# Mutating an antibody Fv against a DUF6262 family protein

The target is a DUF6262 family protein from Actinomycetes: MTTTPTATRTAAALNARRSGIEKMLDRIREALRQMRRERAKITVAAVARRADVSRTFLYQNPTARQLVEDAATATSGQRVRDQAE

The starting Fv, with heavy and light chains each numbered sequentially: VH: DVQLQESGPSLVKPSQTLSLTCSVTGDSDLMEMSSWIRKFPGNRLEYMGYVLDDGTPGYNPSLKSRISITRDTSKNQYYLDLNSVTTEDTATYYCANGRLVYWGQGTLVTVSA VL: DIVLTQSPATLSVTPGNSVSLSCRASQSVQNFLHWYQQKSHESPRLLIKAVSKLQSGIPSRFSGSGSGTDFTLSINSVETEDFGMYFCQQSYTMLYTFGGGTKLEIK

Co-folded model of the target and the binder:
């Protein structure tokens, strides 16, 4: 007869949540790579749609927020260079 | 290019509502998360709050009962309302994008009887 | 709420010398810590993002270091245009906070 300690169930719940967050961040990274290759404009709405994550996640998670911000800055510079004659 | 510009009164009486407008020109991406910041005499900065593209606001707890931040996407504008002002609300008010990279020039608002 | 404490409040320096400005957070902000410069009658300007990422157009004499709760902005060989206010800002939470600032002035 095996008892599951409260600490073990709590650790398992934290690991599952962390795994879900990592999967969302990976989808965001992949979406951003695809959008960069397409030279698409990086917006929160477009990333949310492409990565299948909520806009709430993109705003509230500091890593997600920074990923989108960094990509938007880089893409803006790329678009300006591409338009130069 | 992208420009933000604050507009509104420069003088407000105590107990009144301070109302400011931020007008955004150029890239509409700046309207996804929009911020208000103020600088007090003595050079202290205070982040007042934000409004998201869906209209959801977030407020500094020190201002929560007195502040409202709203937006009008059709006009590329967002707004600050600060109720029941006192002389301690005298500051230079800035609007900025959510990344705090693009800032307006700032507008000095004096609260005085 | 996350409090950022900057020290010193005022730093007097002779041009050509190097300085370091401190920012301490009341709790970990990981690497979501940024540095701004504000000169008189100007809006704040982003110098360094995410602890150590020097922004385009910012001279290489500026650098940042630290993690978690303790952060440093360093200016190697201060120039006369560097005098003004310096602020740290955290973006770990959506309700950003600023440090109290360090005034860099000529000695």
């Amino acid at each position: 007869m095996t008892t599951t300690p409260t600490a073990t169930r709590t650790a398992a719940a934290l690991n599952a949540r962390r795994s879900g967050i990592e999967k969302m961040l990976d989808r965001i990274r992949e979406a951003l790579r695809q959008m960069r290759r397409e030279r698409a404009k990086i917006t929160v709405a477009a990333v949310a749609r492409r990565a299948d994550v909520s806009r709430t996640f993109l705003y509230q998670n500091p890593t997600a927020r920074q990923l989108v911000e960094d990509a938007a800055t880089a893409t803006s510079g790329q678009r300006v260079r591409d338009q130069a004659e | 290019d992208v420009q933000l510009q604050e507009s509104g009164p420069s003088l407000v009486k105590p107990s009144q509502t301070l109302s400011l407008t931020c007008s955004v020109t150029g890239d509409s991406d700046l309207m996804e998360m929009s911020s208000w910041i103020r600088k007090f005499p003595g050079n202290r900065l205070e982040y007042m709050g934000y409004v998201l593209d869906d209209g959801t606001p977030g407020y500094n707890p020190s201002l929560k009962s007195r502040i409202s931040i709203t937006r009008d996407t059709s006009k590329n504008q967002y707004y600050l309302d600060l109720n029941s002002v006192t002389t301690e609300d005298t500051a230079t008010y800035y609007c900025a994008n959510g990344r705090l990279v693009y800032w307006g020039q700032g507008t000095l608002v004096t609260v005085s009887a | 709420d996350i409090v950022l404490t900057q020290s010193p409040a005022t730093l007097s320096v002779t041009p050509g010398n190097s300085v370091s400005l401190s920012c301490r957070a009341s709790q970990s902000v990981q690497n979501f810590l940024h540095w701004y410069q504000q000169k008189s009658h100007e809006s704040p300007r982003l110098l360094i993002k995410a602890v150590s990422k020097l922004q385009s157009g910012i001279p290489s004499r500026f650098s940042g270091s630290g993690s978690g709760t303790d952060f440093t902005l360093s200016i190697n060989s201060v120039e006369t245009e560097d005098f003004g206010m310096y602020f740290c800002q955290q973006s770990y939470t959506m309700l950003y906070t600023f440090g109290g600032g360090t005034k860099l002035e000529i000695k």

All structures and binding effects here come from computation, not measurement.

## Trial 1: light F32Y

Light Phe32, in CDR-L1, rests against target Pro62, Thr63 and Gln66. Does F32Y leave the target bound more firmly than the starting design does?

Prediction: No, less firmly. The variant has no reliably modelled pose. Tyrosine adds only a hydroxyl, so space at the ring's tip may be limited. Phe32 stays.

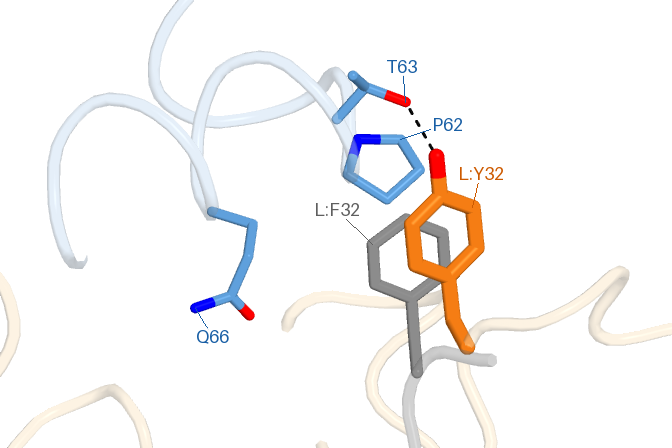
Light F32Y beside target Pro62, Thr63 and Gln66, with the old side chain gray, the new one orange and target residues blue. The close-ups each come from a single predicted structure, whose polar contacts are dashed; only those that persist from model to model count as bonds in the text.

## Trial 2: heavy D53W

Heavy Asp53, in CDR-H2, forms a salt bridge with target Arg55. Is binding stronger or weaker with D53W?

Prediction: Neither; about equal. Tryptophan lies against Arg55, while heavy Glu32 gains a hydrogen bond to target Tyr59 and loses its hold on target Thr43 and the Val44 backbone. Gains and losses may cancel, and Asp53 stays.

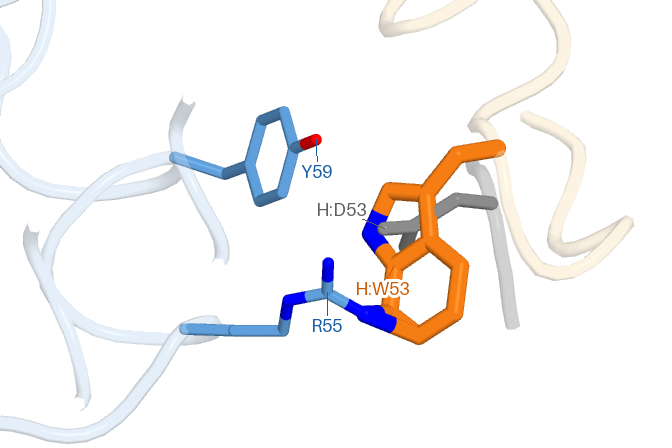
Heavy D53W with target Arg55 and Tyr59.

## Trial 3: light M94P

Light Met94, in CDR-L3, touches target Tyr59 and Gln60. Does M94P strengthen binding?

Prediction: No, binding gets weaker. No dependable pose emerges, but proline lacks methionine's reach and restricts the backbone, and either could explain the loss. Met94 stays.

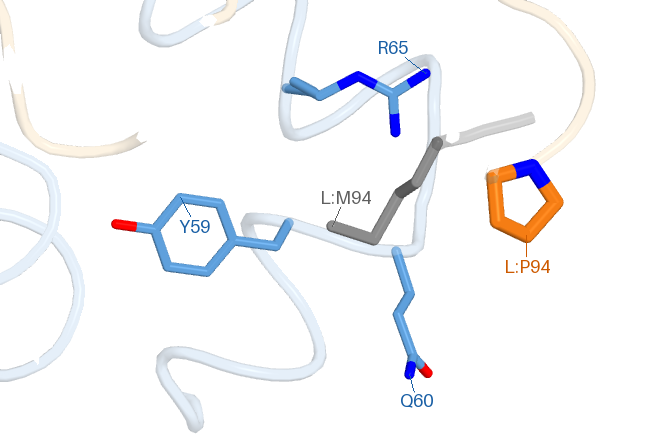
Light M94P overlaid on the earlier design's pose, with target Tyr59, Gln60 and Arg65.

## Trial 4: heavy D29R

Heavy Asp29, in CDR-H1, lies against target Lys41 and pairs with its charge. Does D29R raise, lower or preserve binding?

Prediction: It preserves it. Arginine touches target Lys41 and Ala72, although the salt bridges to Lys41 disappear, as does the one from light Lys49 to target Glu69. These charge pairs seem to contribute little. Asp29 stays.

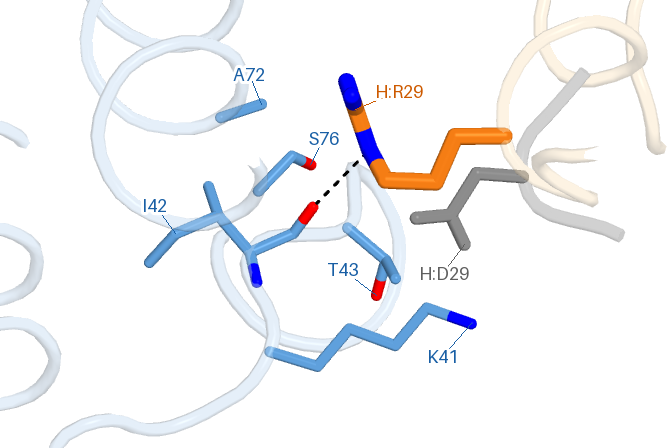
Heavy D29R near target Lys41, Ala72 and Ser76.

## Trial 5: heavy L52F

Heavy Leu52, in CDR-H2, sits against target Tyr59. As far as binding goes, is L52F one to keep or toss?

Prediction: Toss; binding worsens. The variant cannot be placed on the target with confidence. A rigid phenyl ring may be too bulky for the space beside Tyr59.

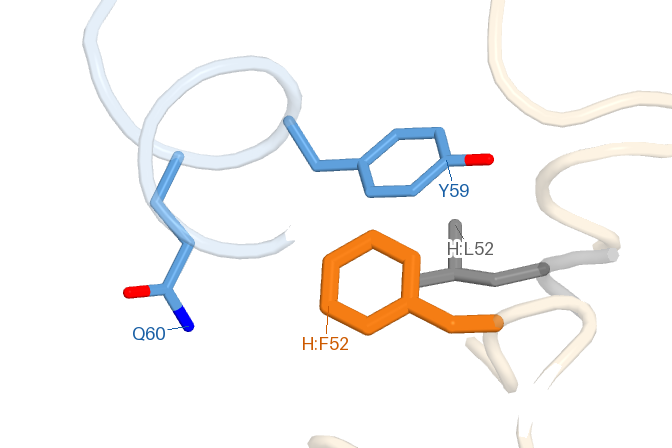
Heavy L52F with target Tyr59 and Gln60.

## Trial 6: light S91D

Light Ser91, in CDR-L3, hydrogen-bonds to target Arg65 through its backbone. How does S91D affect the thermodynamic favorability of binding?

Prediction: It is essentially unaffected. Aspartate keeps that bond and adds packing and a salt bridge with Arg65, while heavy Asp27 loses its bridge to target Lys41. The cost of stripping water from the charges may offset the new pairing. Ser91 stays.

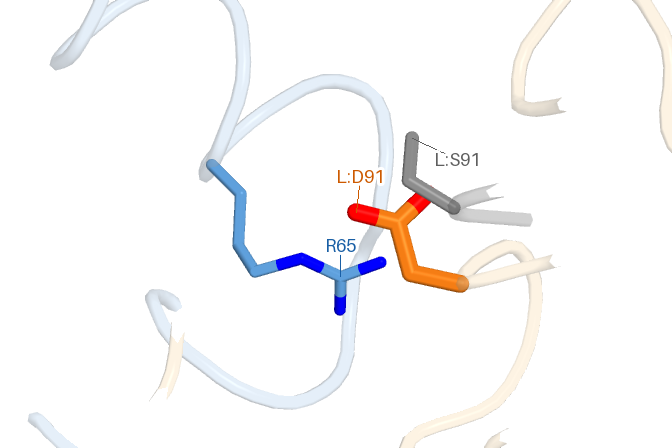
Light S91D with target Arg65.

## Trial 7: heavy E32W

Heavy Glu32, in CDR-H1, touches target Thr43 and Val44. It hydrogen-bonds to the Val44 backbone and, through its own backbone, to target Tyr59. Does E32W hold the target more firmly than the current lead, still the starting design?

Prediction: Yes, more firmly. Tryptophan settles against target Val44, Tyr59, Arg65 and Glu69. Heavy Asp27 switches from target Lys41 to Arg79, and light Lys49 and Lys53 lose bridges to target Glu69 and Asp70, respectively. The broad ring probably buries enough surface to outweigh those losses. E32W enters the current lead.

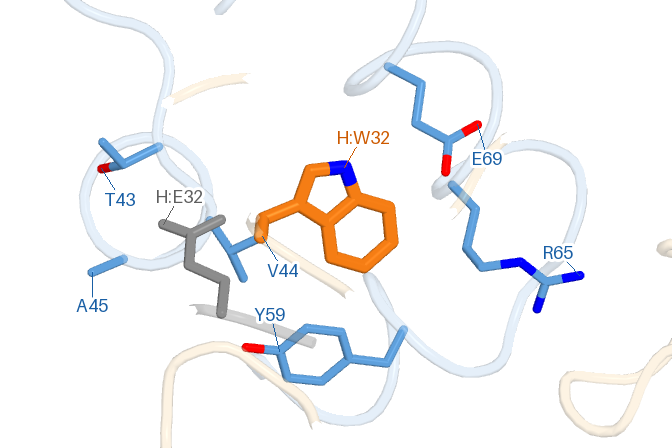
Heavy E32W among target Thr43, Val44, Tyr59, Arg65 and Glu69.

## Trial 8: heavy R99L

In the current lead, heavy Arg99 of CDR-H3 touches target Glu69, forms a salt bridge with Asp70 and hydrogen-bonds to Thr73. Which word fits binding after R99L: stronger or weaker?

Prediction: Stronger. Leucine gives up those polar bonds and rests on target Gln66 and Glu69, while heavy Asn97 gains a hydrogen bond to Glu69. Confining a long, charged arginine may have cost more than its bonds repaid. R99L is carried forward.

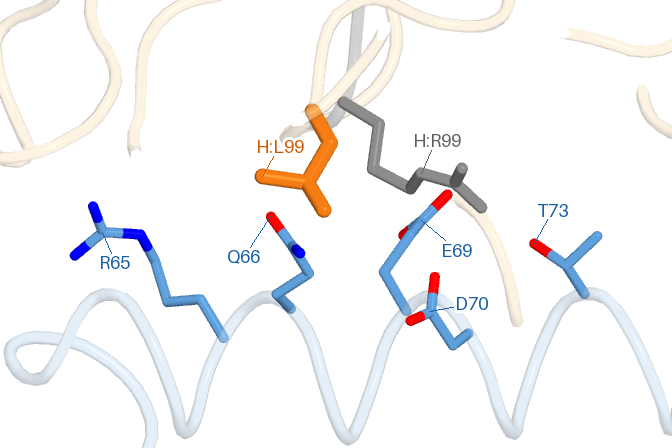
Heavy R99L with target Gln66, Glu69, Asp70 and Thr73.

## Trial 9: heavy L30D + light F32W + light K49H + light Y96S

Heavy Leu30 (CDR-H1) contacts target Ala72 and Thr73, and light Phe32 contacts target Pro62 and Thr63. Light Lys49 (framework) pairs with target Asp70, and light Tyr96 (CDR-L3) grazes target Arg65. Do these mutations together strengthen binding?

Prediction: No, binding gets far weaker, and no trustworthy pose is found. A charge in place of leucine, a larger ring and a lost salt bridge are all plausible causes, but this trial cannot separate them. None of the mutations is kept.

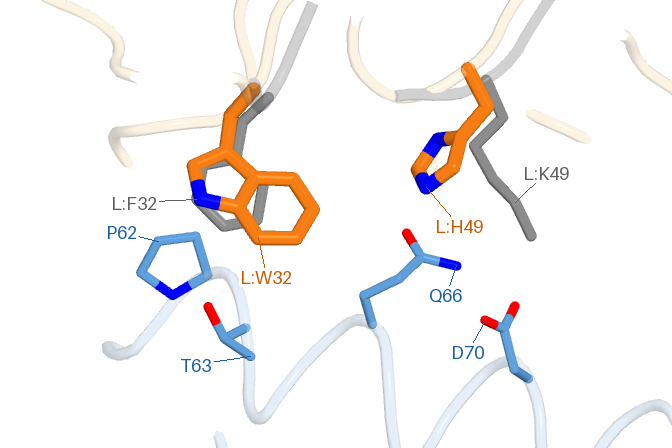
Light F32W + K49H with target Pro62, Thr63, Gln66 and Asp70.

## Trial 10: heavy D29S

Heavy Asp29 now forms salt bridges with target Lys41 and Arg79. Consider D29S: does it raise, lower or preserve binding?

Prediction: It preserves it. Serine still touches Lys41 but makes neither bridge. As with arginine earlier, the result suggests that charge matters little here. Asp29 stays.

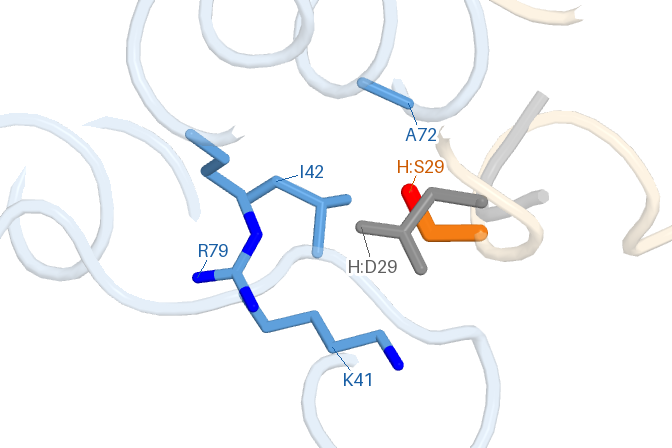
Heavy D29S near target Lys41 and Arg79.

## Trial 11: heavy L52V

Heavy Leu52 still leans on target Tyr59. For binding, is L52V one to keep or toss?

Prediction: Either; binding is about the same. Valine also reaches Tyr59, and heavy Trp32 picks up target Val68. The site appears to accept a smaller aliphatic group more readily than phenylalanine. Leu52 stays.

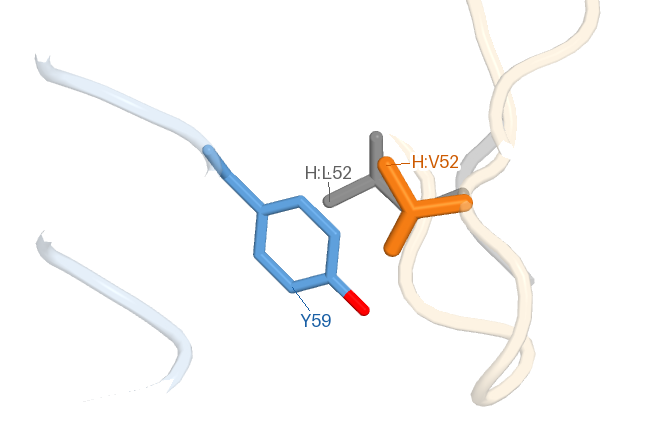
Heavy L52V with target Tyr59.

## Trial 12: heavy D29Y + W32E + D53L + N97H

Heavy Asp29 pairs with target Lys41 and Arg79, and heavy Trp32 covers target Val44, Tyr59 and Arg65. Heavy Asp53 bonds to target Arg55 and Tyr59, while heavy Trp32 and Asn97 (CDR-H3) hydrogen-bond to target Glu69. How does this set affect the favorability of binding?

Prediction: It is roughly unchanged. Heavy Tyr29 and His97 make no lasting contact, heavy Glu32 and Leu53 only brush the target, and heavy Leu99 gains target Arg65. The contacts do not explain why so much loss, including the reversal of E32W, is tolerated. The current lead stands.

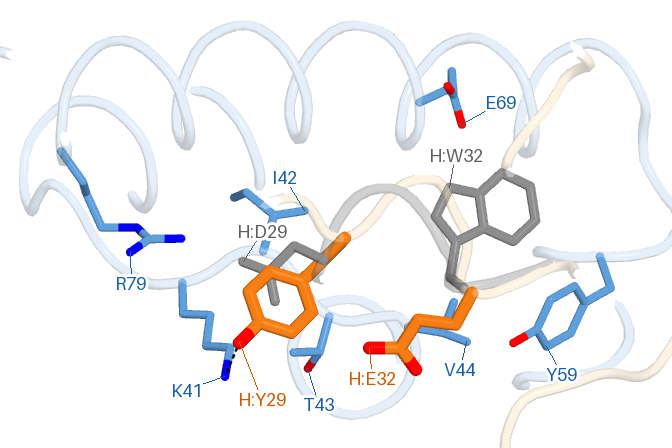
Heavy W32E + D29Y with target Lys41, Thr43, Val44, Tyr59, Glu69 and Arg79.

## Trial 13: light S91H

Light Ser91 retains its backbone hydrogen bond to target Arg65. Does S91H leave the target more firmly bound than the current lead does?

Prediction: No, about as firmly. Histidine keeps the bond, and the backbone of light Tyr92 also bonds to Arg65. A contact made through the backbone may be why serine, aspartate and histidine fare alike. Ser91 stays.

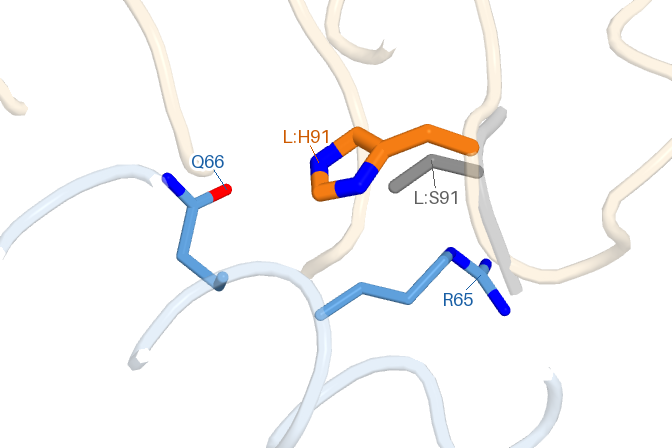
Light S91H with target Arg65 and Gln66.

## Trial 14: heavy L99A

Heavy Leu99 lies against target Gln66 and Glu69. Is binding stronger or weaker with L99A?

Prediction: Neither; about equal. Alanine touches only Glu69, which gains packing from heavy Trp32 and loses its hydrogen bond with heavy Asn97. The earlier gain therefore probably owes more to removing arginine than to leucine's bulk. Leu99 stays.

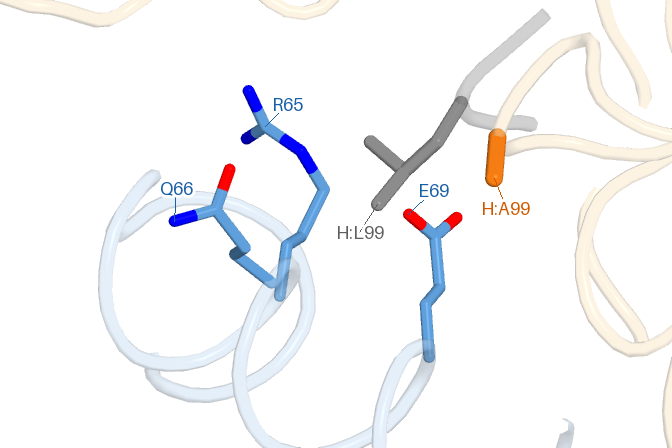
Heavy L99A with target Arg65, Gln66 and Glu69.

## Trial 15: light K49H

Light Lys49 reaches from the framework to form a salt bridge with target Asp70. Does K49H alone strengthen binding?

Prediction: No, binding gets weaker. Histidine only skims target Gln66 and Asp70, though heavy Trp32 gains target Val68. Being shorter and mostly neutral, histidine probably cannot replace lysine's charge pairing. Lys49 stays.

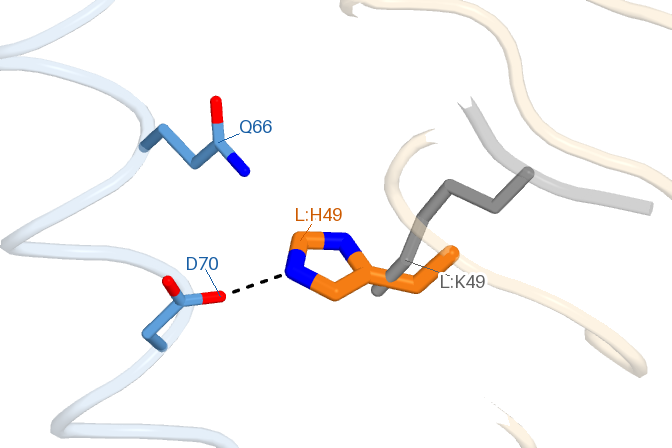
Light K49H with target Gln66 and Asp70.

## Trial 16: heavy D54I + heavy V101T + light F32H + light T93S

Heavy Asp54 (CDR-H2) grazes target Arg55 and Tyr59, heavy Val101 (CDR-H3) target Glu69, and light Thr93 (CDR-L3) target Arg65. Light Phe32 rests on target Pro62 and Thr63. Does this combination raise, lower or preserve binding?

Prediction: It raises it. Heavy Ile54 now sits against Tyr59, and light His32 keeps the ring's contacts while hydrogen-bonding to Thr63. Heavy Thr101 and light Ser93 remain peripheral. The new contacts may explain the gain, but no mutation is tested alone. All four are kept.

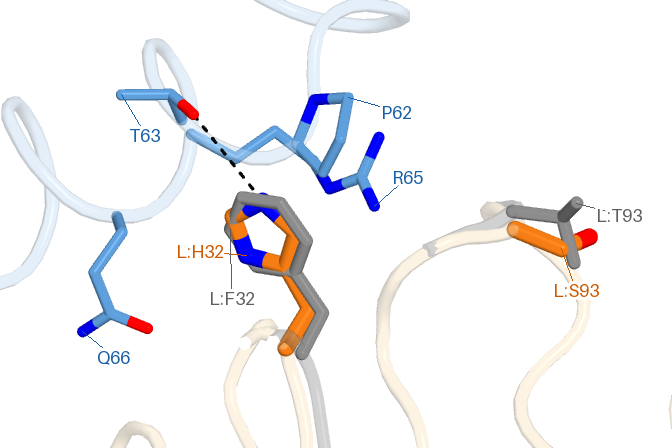
Light F32H + T93S with target Pro62, Thr63, Arg65 and Gln66.

## The final design

The best design carries heavy E32W + D54I + R99L + V101T and light F32H + T93S. It is predicted to bind far better than the start, with moderate confidence in the modelled interface.

Its sequence is: VH: DVQLQESGPSLVKPSQTLSLTCSVTGDSDLMWMSSWIRKFPGNRLEYMGYVLDIGTPGYNPSLKSRISITRDTSKNQYYLDLNSVTTEDTATYYCANGLLTYWGQGTLVTVSA VL: DIVLTQSPATLSVTPGNSVSLSCRASQSVQNHLHWYQQKSHESPRLLIKAVSKLQSGIPSRFSGSGSGTDFTLSINSVETEDFGMYFCQQSYSMLYTFGGGTKLEIK

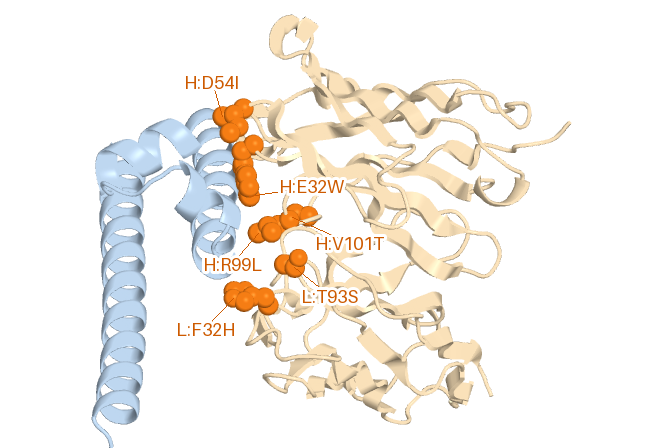
The whole final complex, with the target pale blue, the binder pale orange and side chains that differ from the start as orange spheres.

## What does this target want from a binder?

The predictions favor nonpolar packing around target Tyr59, supplied by heavy Trp32, leucine or valine at heavy 52, light Met94 and possibly heavy Ile54. Tryptophan helps as a single mutation, though one combination does as well without it.

Along the target helix from Pro62 to Thr73, they favor leucine or alanine over arginine at heavy 99, lysine at light 49 opposite target Asp70, and a compact ring, histidine or phenylalanine, at light 32. Heavy Leu30 also covers this helix, but its contribution is not isolated.

Heavy 29 and 53 and light 91 tolerate varied side chains, so a salt bridge alone is a poor guide to predicted affinity. The predictions argue against larger rings at light 32, phenylalanine at heavy 52, proline at light 94 and histidine at light 49.